# Mutating a minibinder against endoribonuclease YbeY

The target is endoribonuclease YbeY from the Patescibacteria group.

Target sequence: MIRVNNLTAKAINEDFLKRVAKIVLKGGKKPDMDLSIALVGQARIKELNKQYRGKNKATDVLSFKYDNNSGEVVICPQKTKMLPRVLVHGILHILGFTHPSASSGQANKMEKKEDFYLGKAMK

Starting minibinder: DFMESLKSFIEESRKIKEAIKKNDPSNLFSKIVQEQVLFDEFKREFRKEYKRASGKEKRKLRRIFRKAKRLYKRTMKALNKAADKDTFLKVV

All structures and binding outcomes here are computer predictions, not measurements.

## Trial 1: Q34→D/D40→E/V91→L

Predicted binding is reduced relative to the starting design, which remains the template, meaning the best design so far. The mutations add a negative charge at binder position 34, lengthen the acid at 40, both in helix 2, and enlarge a hydrophobic residue in the C-terminal tail. Neither design docks reliably, so no contact explains the loss.

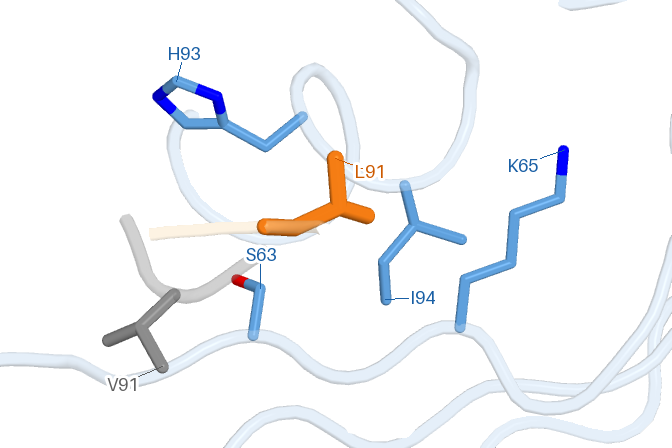
Binder V91→L near target S63, K65, H93 and I94, with the old binder overlaid on the new pose; the old side chain is gray, the new one orange and target residues blue. In every panel, a dashed line is a polar contact in that particular model; a bond that most other predictions lack is treated as absent in the text.

## Trial 2: L28→K/I32→K/D84→E

Predicted binding is essentially unchanged, although this variant has identifiable contacts where the template has no dependable pose. In helix 2, K28 lies against target Y66 and makes backbone hydrogen bonds with Y66 and E72. K32 rests on target L48 and hydrogen-bonds to Q51, as suits lysine's hydrocarbon stem and polar tip. E84, in helix 3, only grazes target Q51. These contacts bring no clear gain, and the mutations are dropped.

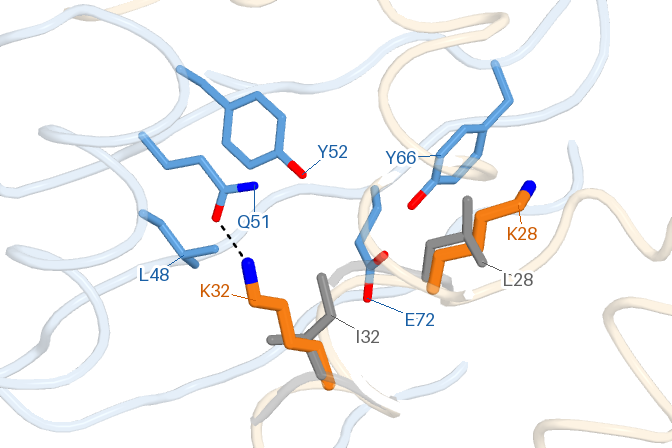
Binder L28→K/I32→K with target L48, Q51, Y52, Y66 and E72.

## Trial 3: F29→Y/I32→L/N80→Y

This variant is predicted to bind worse. In helix 2, the ring at 29 gains a hydroxyl and the side chain at 32 changes its branching, while helix 3 takes a bulky aromatic at 80. The placement on the target is too uncertain to show which change matters, and the template stays.

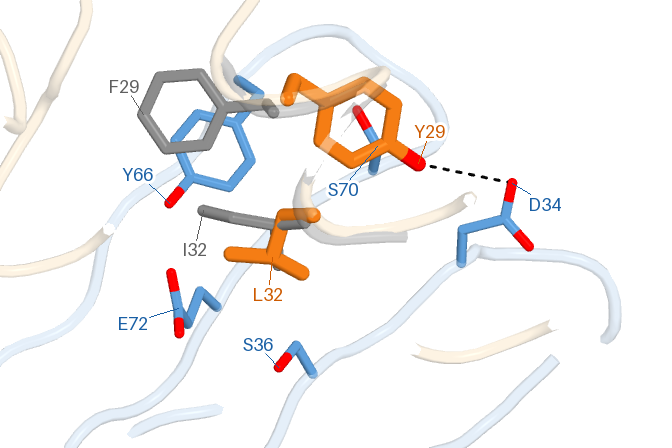
Binder F29→Y/I32→L with target D34, S36, Y66, S70 and E72, the old binder overlaid on the new pose.

## Trial 4: F29→Y/N80→E

Predicted binding is reduced, and both mutations are discarded. Tyrosine at 29 is paired here with an acid in helix 3, again without a trustworthy pose. The hydroxyl may be unwelcome, but position 80 changes in both this trial and the previous one and could equally be responsible.

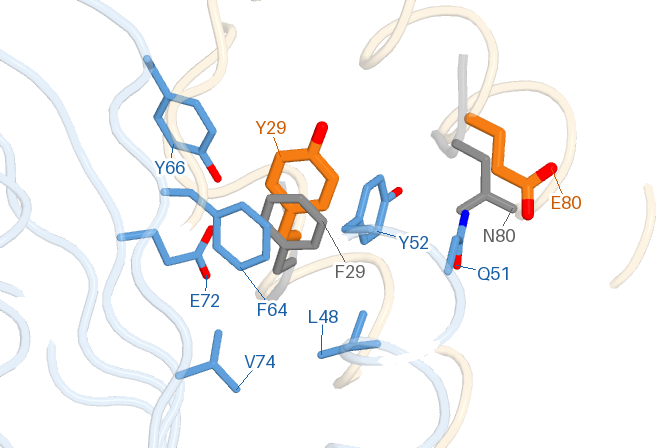
Binder F29→Y/N80→E with target L48, Q51, Y52, F64, Y66, E72 and V74.

## Trial 5: I32→L/Q34→E/D84→A

The design is predicted to bind more weakly than the template, which is retained. Besides the leucine swap, helix 2 gains a negative charge and helix 3 loses one. Both variants with an acid at binder position 34 have fared worse, though with other mutations present and no reliable contacts to suggest a cause.

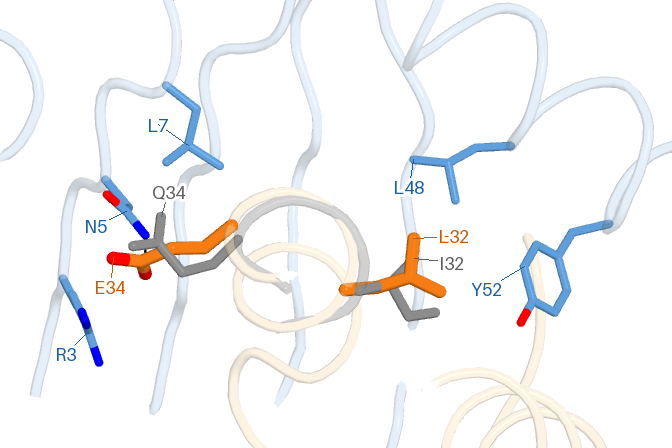
Binder Q34→E/I32→L with target R3, N5, L7, L48 and Y52.

## Trial 6: F29→L/Q36→D

Predicted binding falls, so neither mutation is kept. Leucine replaces the ring at 29 with a smaller, branched hydrophobic group. Aspartate at 36 is short, charged and generally less favorable within a helix than glutamine. Either could contribute, but the docking remains unresolved.

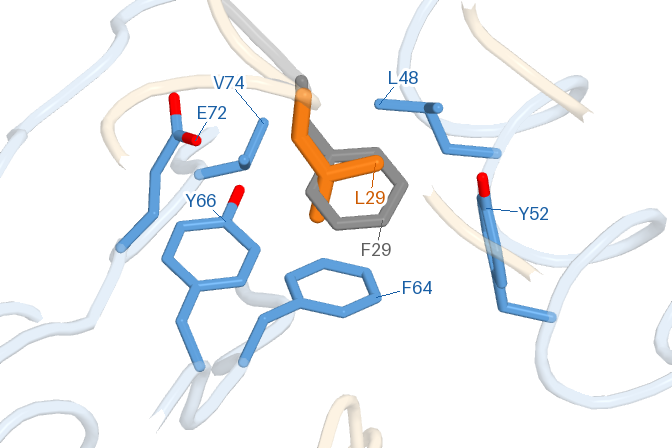
Binder F29→L with target L48, Y52, F64, Y66, E72 and V74.

## Trial 7: F29→Y/L89→F

The pair is predicted to bind worse and is set aside. Tyrosine in helix 2 now accompanies a larger, aromatic residue in the tail. Y29 has appeared in three losing combinations, which casts suspicion on it, but it is never tested alone and none of them yields a credible pose.

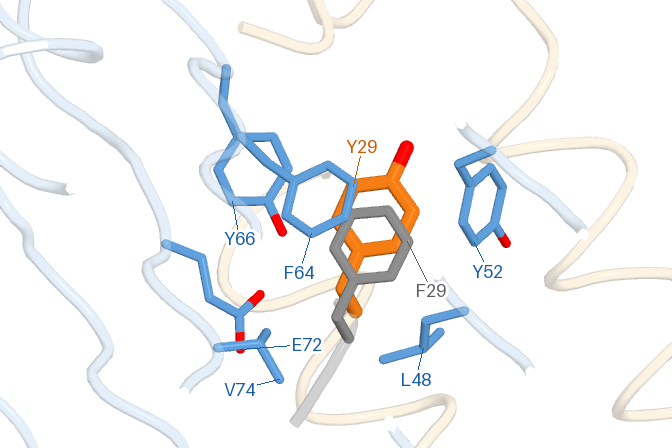
Binder F29→Y with target L48, Y52, F64, Y66, E72 and V74.

## Trial 8: P25→L/F29→R/V33→A

Predicted binding is reduced, leaving the template in place. The loop before helix 2 loses its rigid proline, while the helix trades an aromatic ring for a positive charge and shrinks at 33. Losing hydrophobic surface on the helix could be costly, although there are no dependable contacts to confirm it.

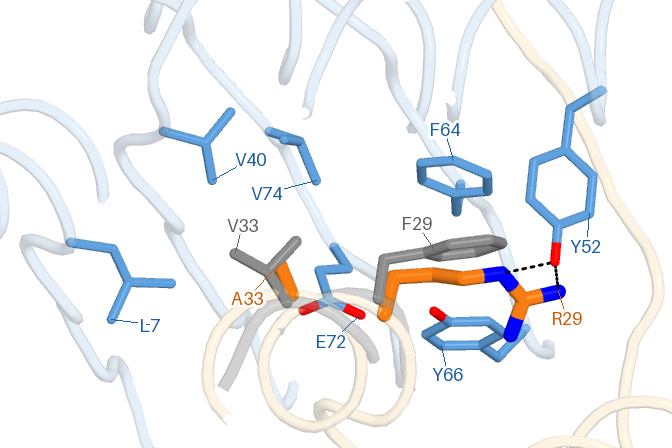
Binder F29→R/V33→A with target L7, V40, Y52, F64, Y66, E72 and V74.

## Trial 9: D86→W/L89→E/V91→E

There is little change in predicted binding, and the mutations are not adopted. The binder's tail gains a tryptophan and exchanges two hydrophobic residues for acids. Since neither design settles convincingly on the target, this says little about what the tail would need in a formed interface.

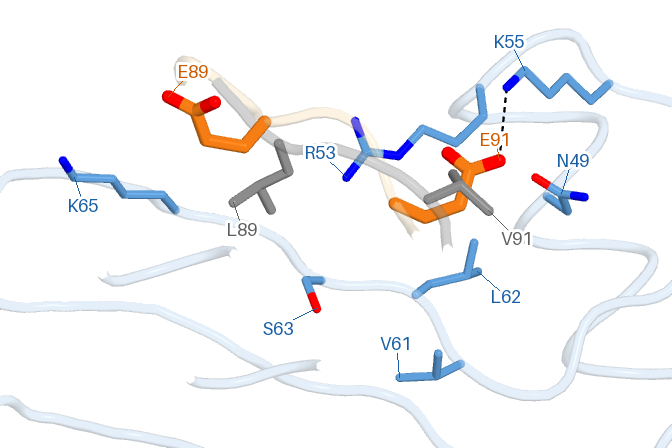
Binder V91→E/L89→E with target N49, R53, K55, V61, L62, S63 and K65.

## Trial 10: V37→I

Predicted binding is improved, and this variant becomes the template. The mutation adds one carbon to a side chain in helix 2, and the binder now takes a defined position, with I37 lightly touching target L7 and R44. The extra reach may help the helix settle against the leucine and the arginine's hydrocarbon stem, though such faint contact does not fully explain the gain.

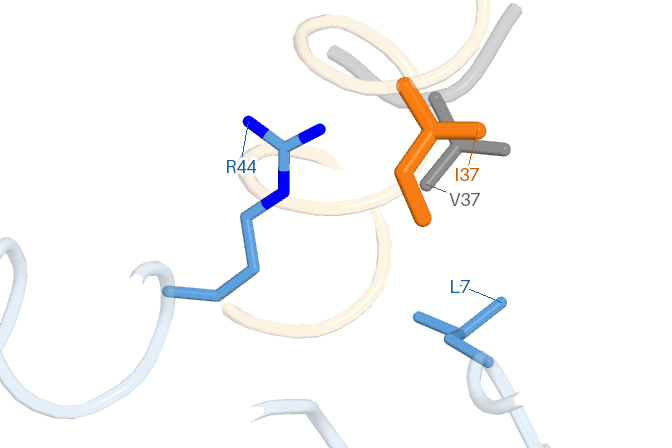
Binder V37→I with target L7 and R44.

## Trial 11: P25→Y

Predicted binding stays about the same. In the loop before helix 2, binder P25 sits against the ring of target Y66, whereas the larger tyrosine only brushes it. That contact appears able to loosen at little cost, but the aromatic offers no advantage and proline stays.

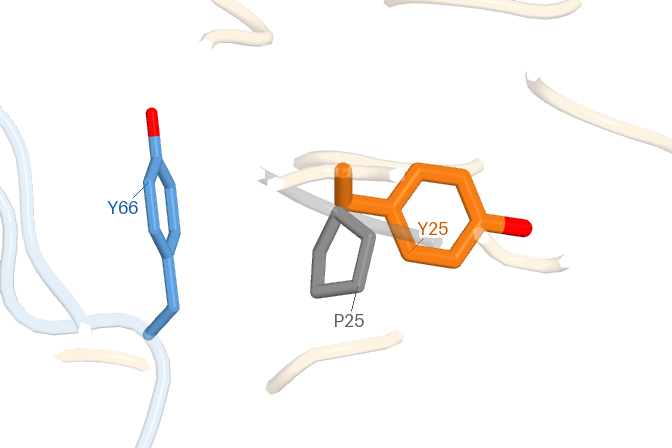
Binder P25→Y with target Y66.

## Trial 12: N27→G/F29→M/Q36→M

The variant is predicted to bind more tightly, and all three mutations enter the template. Binder F29 lay against target Y52, F64, Y66 and E72. M29 keeps the packing with Y52, F64 and E72, reaches V74 in place of Y66, and adds a backbone hydrogen bond with Y66 to the one with E72. Flexible methionine may fit this largely hydrophobic patch better than a rigid ring.

Where Q36 only skimmed target R44 and E47, M36 packs against them, plausibly along their hydrocarbon stems. Binder V33 also gains contact with target L48. In the loop, G27 remains as peripheral as N27, close to target R3, S36 and E72, and now Y66. The individual contributions cannot be separated.

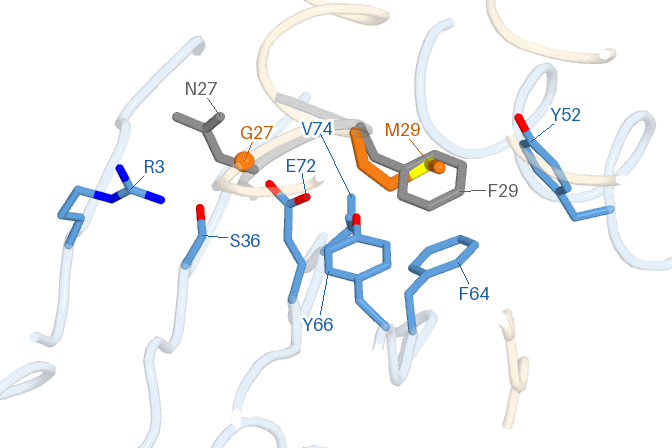
Binder F29→M/N27→G with target R3, S36, Y52, F64, Y66, E72 and V74.

## Trial 13: V33→I

Predicted binding is reduced, so valine is retained. Binder V33, in helix 2, nestles among target L7, V40, R44 and L48. Isoleucine keeps these partners and adds V74, while binder M29 gains contact with target L48. More contact is evidently no guarantee of a better prediction. The site may already be filled by valine, so that the extra carbon crowds it.

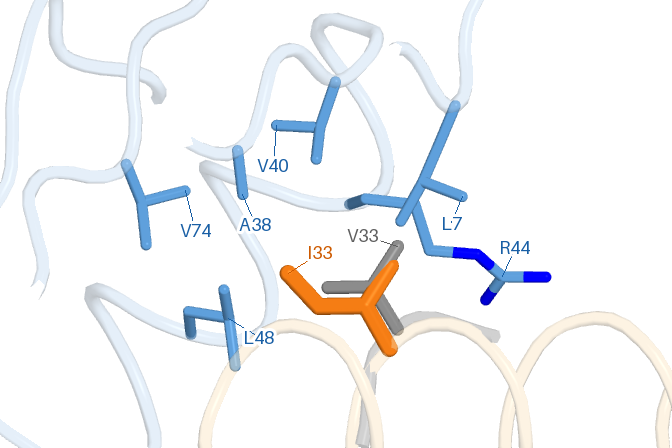
Binder V33→I with target L7, A38, V40, R44, L48 and V74.

## Trial 14: S30→T/M76→K

This design is predicted to bind better and becomes the template. In helix 3, M76 had no lasting contact with the target, whereas K76 forms a salt bridge with target E47. In helix 2, T30 keeps serine's packing on target N5 and its backbone and side-chain hydrogen bonds with E72, but loses those to N5 and S36.

Elsewhere, binder M36 gains target L48, and binder L28 stops packing against target Y66. The new charge pair is a plausible source of the gain, but neither mutation is tested alone.

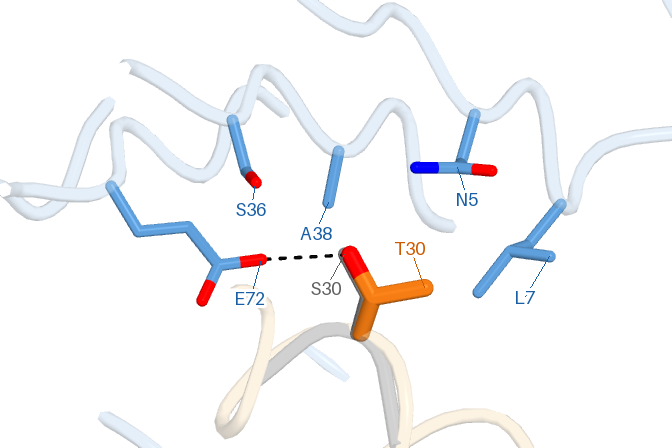
Binder S30→T with target N5, L7, S36, A38 and E72.

## Trial 15: P25→L/M29→R/I37→T

Predicted binding is sharply reduced, and the template is unchanged. R29 still lies against target Y52, F64 and E72, but loses methionine's contact with V74 and the backbone hydrogen bond with Y66. T37 hydrogen-bonds to target R44 where isoleucine packed against it, and L25 makes only slight contact with target Y66 where proline rested on it.

The binder also shifts. Its A83 and L89 leave target Y52, and L89 leaves Y66 too. New contacts, from binder T30 to target S36, D86 to Y66 and F88 to F64, do not compensate. Putting charged and polar groups at hydrophobic contacts is a likely cause, consistent with the earlier loss involving R29, although L25 is present both times.

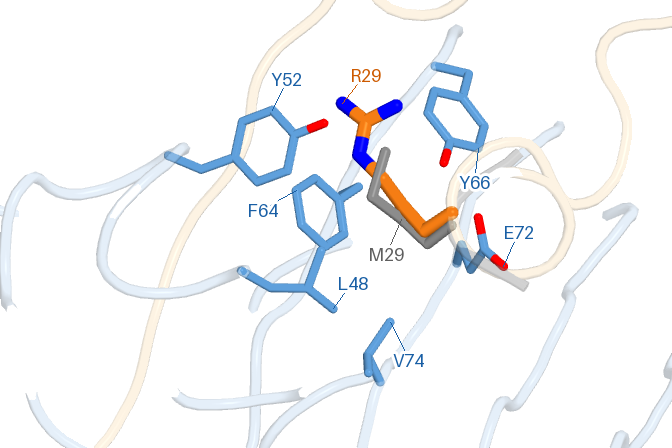
Binder M29→R with target L48, Y52, F64, Y66, E72 and V74.

## Trial 16: M36→F/K90→M

The pair is predicted to bind more weakly and is not kept. F36 meets the same target residues as M36, namely R44, E47 and L48. In the tail, M90 preserves lysine's backbone-to-backbone hydrogen bond with target K65, and binder T30 regains a hydrogen bond to target S36. These contacts do not explain the loss. A stiff ring may fit less well at 36, or the charge at 90 may matter.

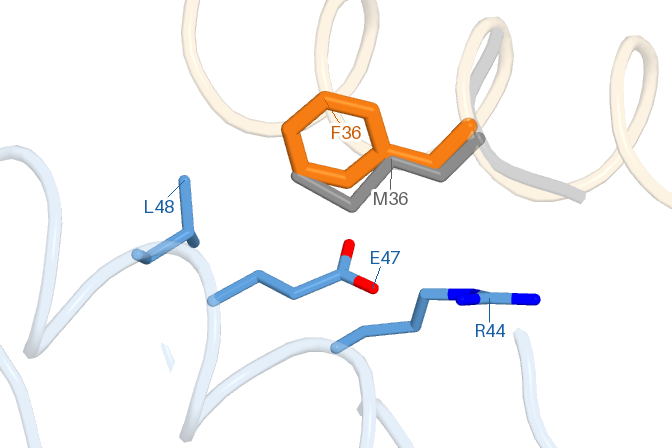
Binder M36→F with target R44, E47 and L48.

## The resulting design

The best design carries N27→G/F29→M/S30→T/Q36→M/V37→I/M76→K. It is predicted to bind far better than the starting design, with a confidently modelled interface.

Final sequence: DFMESLKSFIEESRKIKEAIKKNDPSGLMTKIVQEMILFDEFKREFRKEYKRASGKEKRKLRRIFRKAKRLYKRTKKALNKAADKDTFLKVV

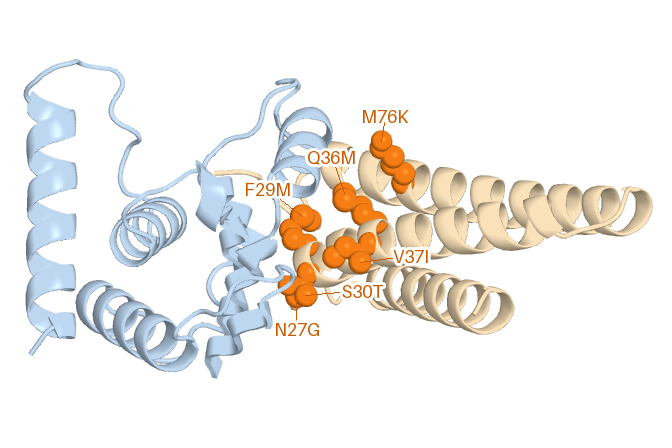
The whole final complex, with the target in pale blue, the binder in pale orange and side chains that differ from the start as orange spheres.

## What this target wants from a binder

The predictions favor a helix 2 face of moderately sized hydrophobic residues: M29 against target Y52, F64 and V74, V33 among target L7, V40, R44 and L48, M36 along target R44, E47 and L48, and I37 on target R44. Size preferences are local, since going from valine to isoleucine helps at 37 and hurts at 33. The methionines are supported only in combination with other mutations.

Polar contacts border this face in the favored model. Target E72 hydrogen-bonds with the binder backbone at 28 to 30 and with the hydroxyl of T30. Binder D40 and K76 supply opposite charges to target R44 and E47, respectively, while binder S26 and N80 hydrogen-bond to target D34 and Q51.

The binder's C-terminal end extends the interface. Its A83, L89 and V91 gather on target Y52, while K90 and V92 pair through their backbones with target K65 and S63. This suggests keeping hydrophobic side chains there and the tail backbone free to pair.

The predictions argue most directly against enlarging V33 to isoleucine. Less certainly, because these changes come in groups, they disfavor arginine, tyrosine or leucine at 29, threonine at 37, and aspartate or phenylalanine at 36.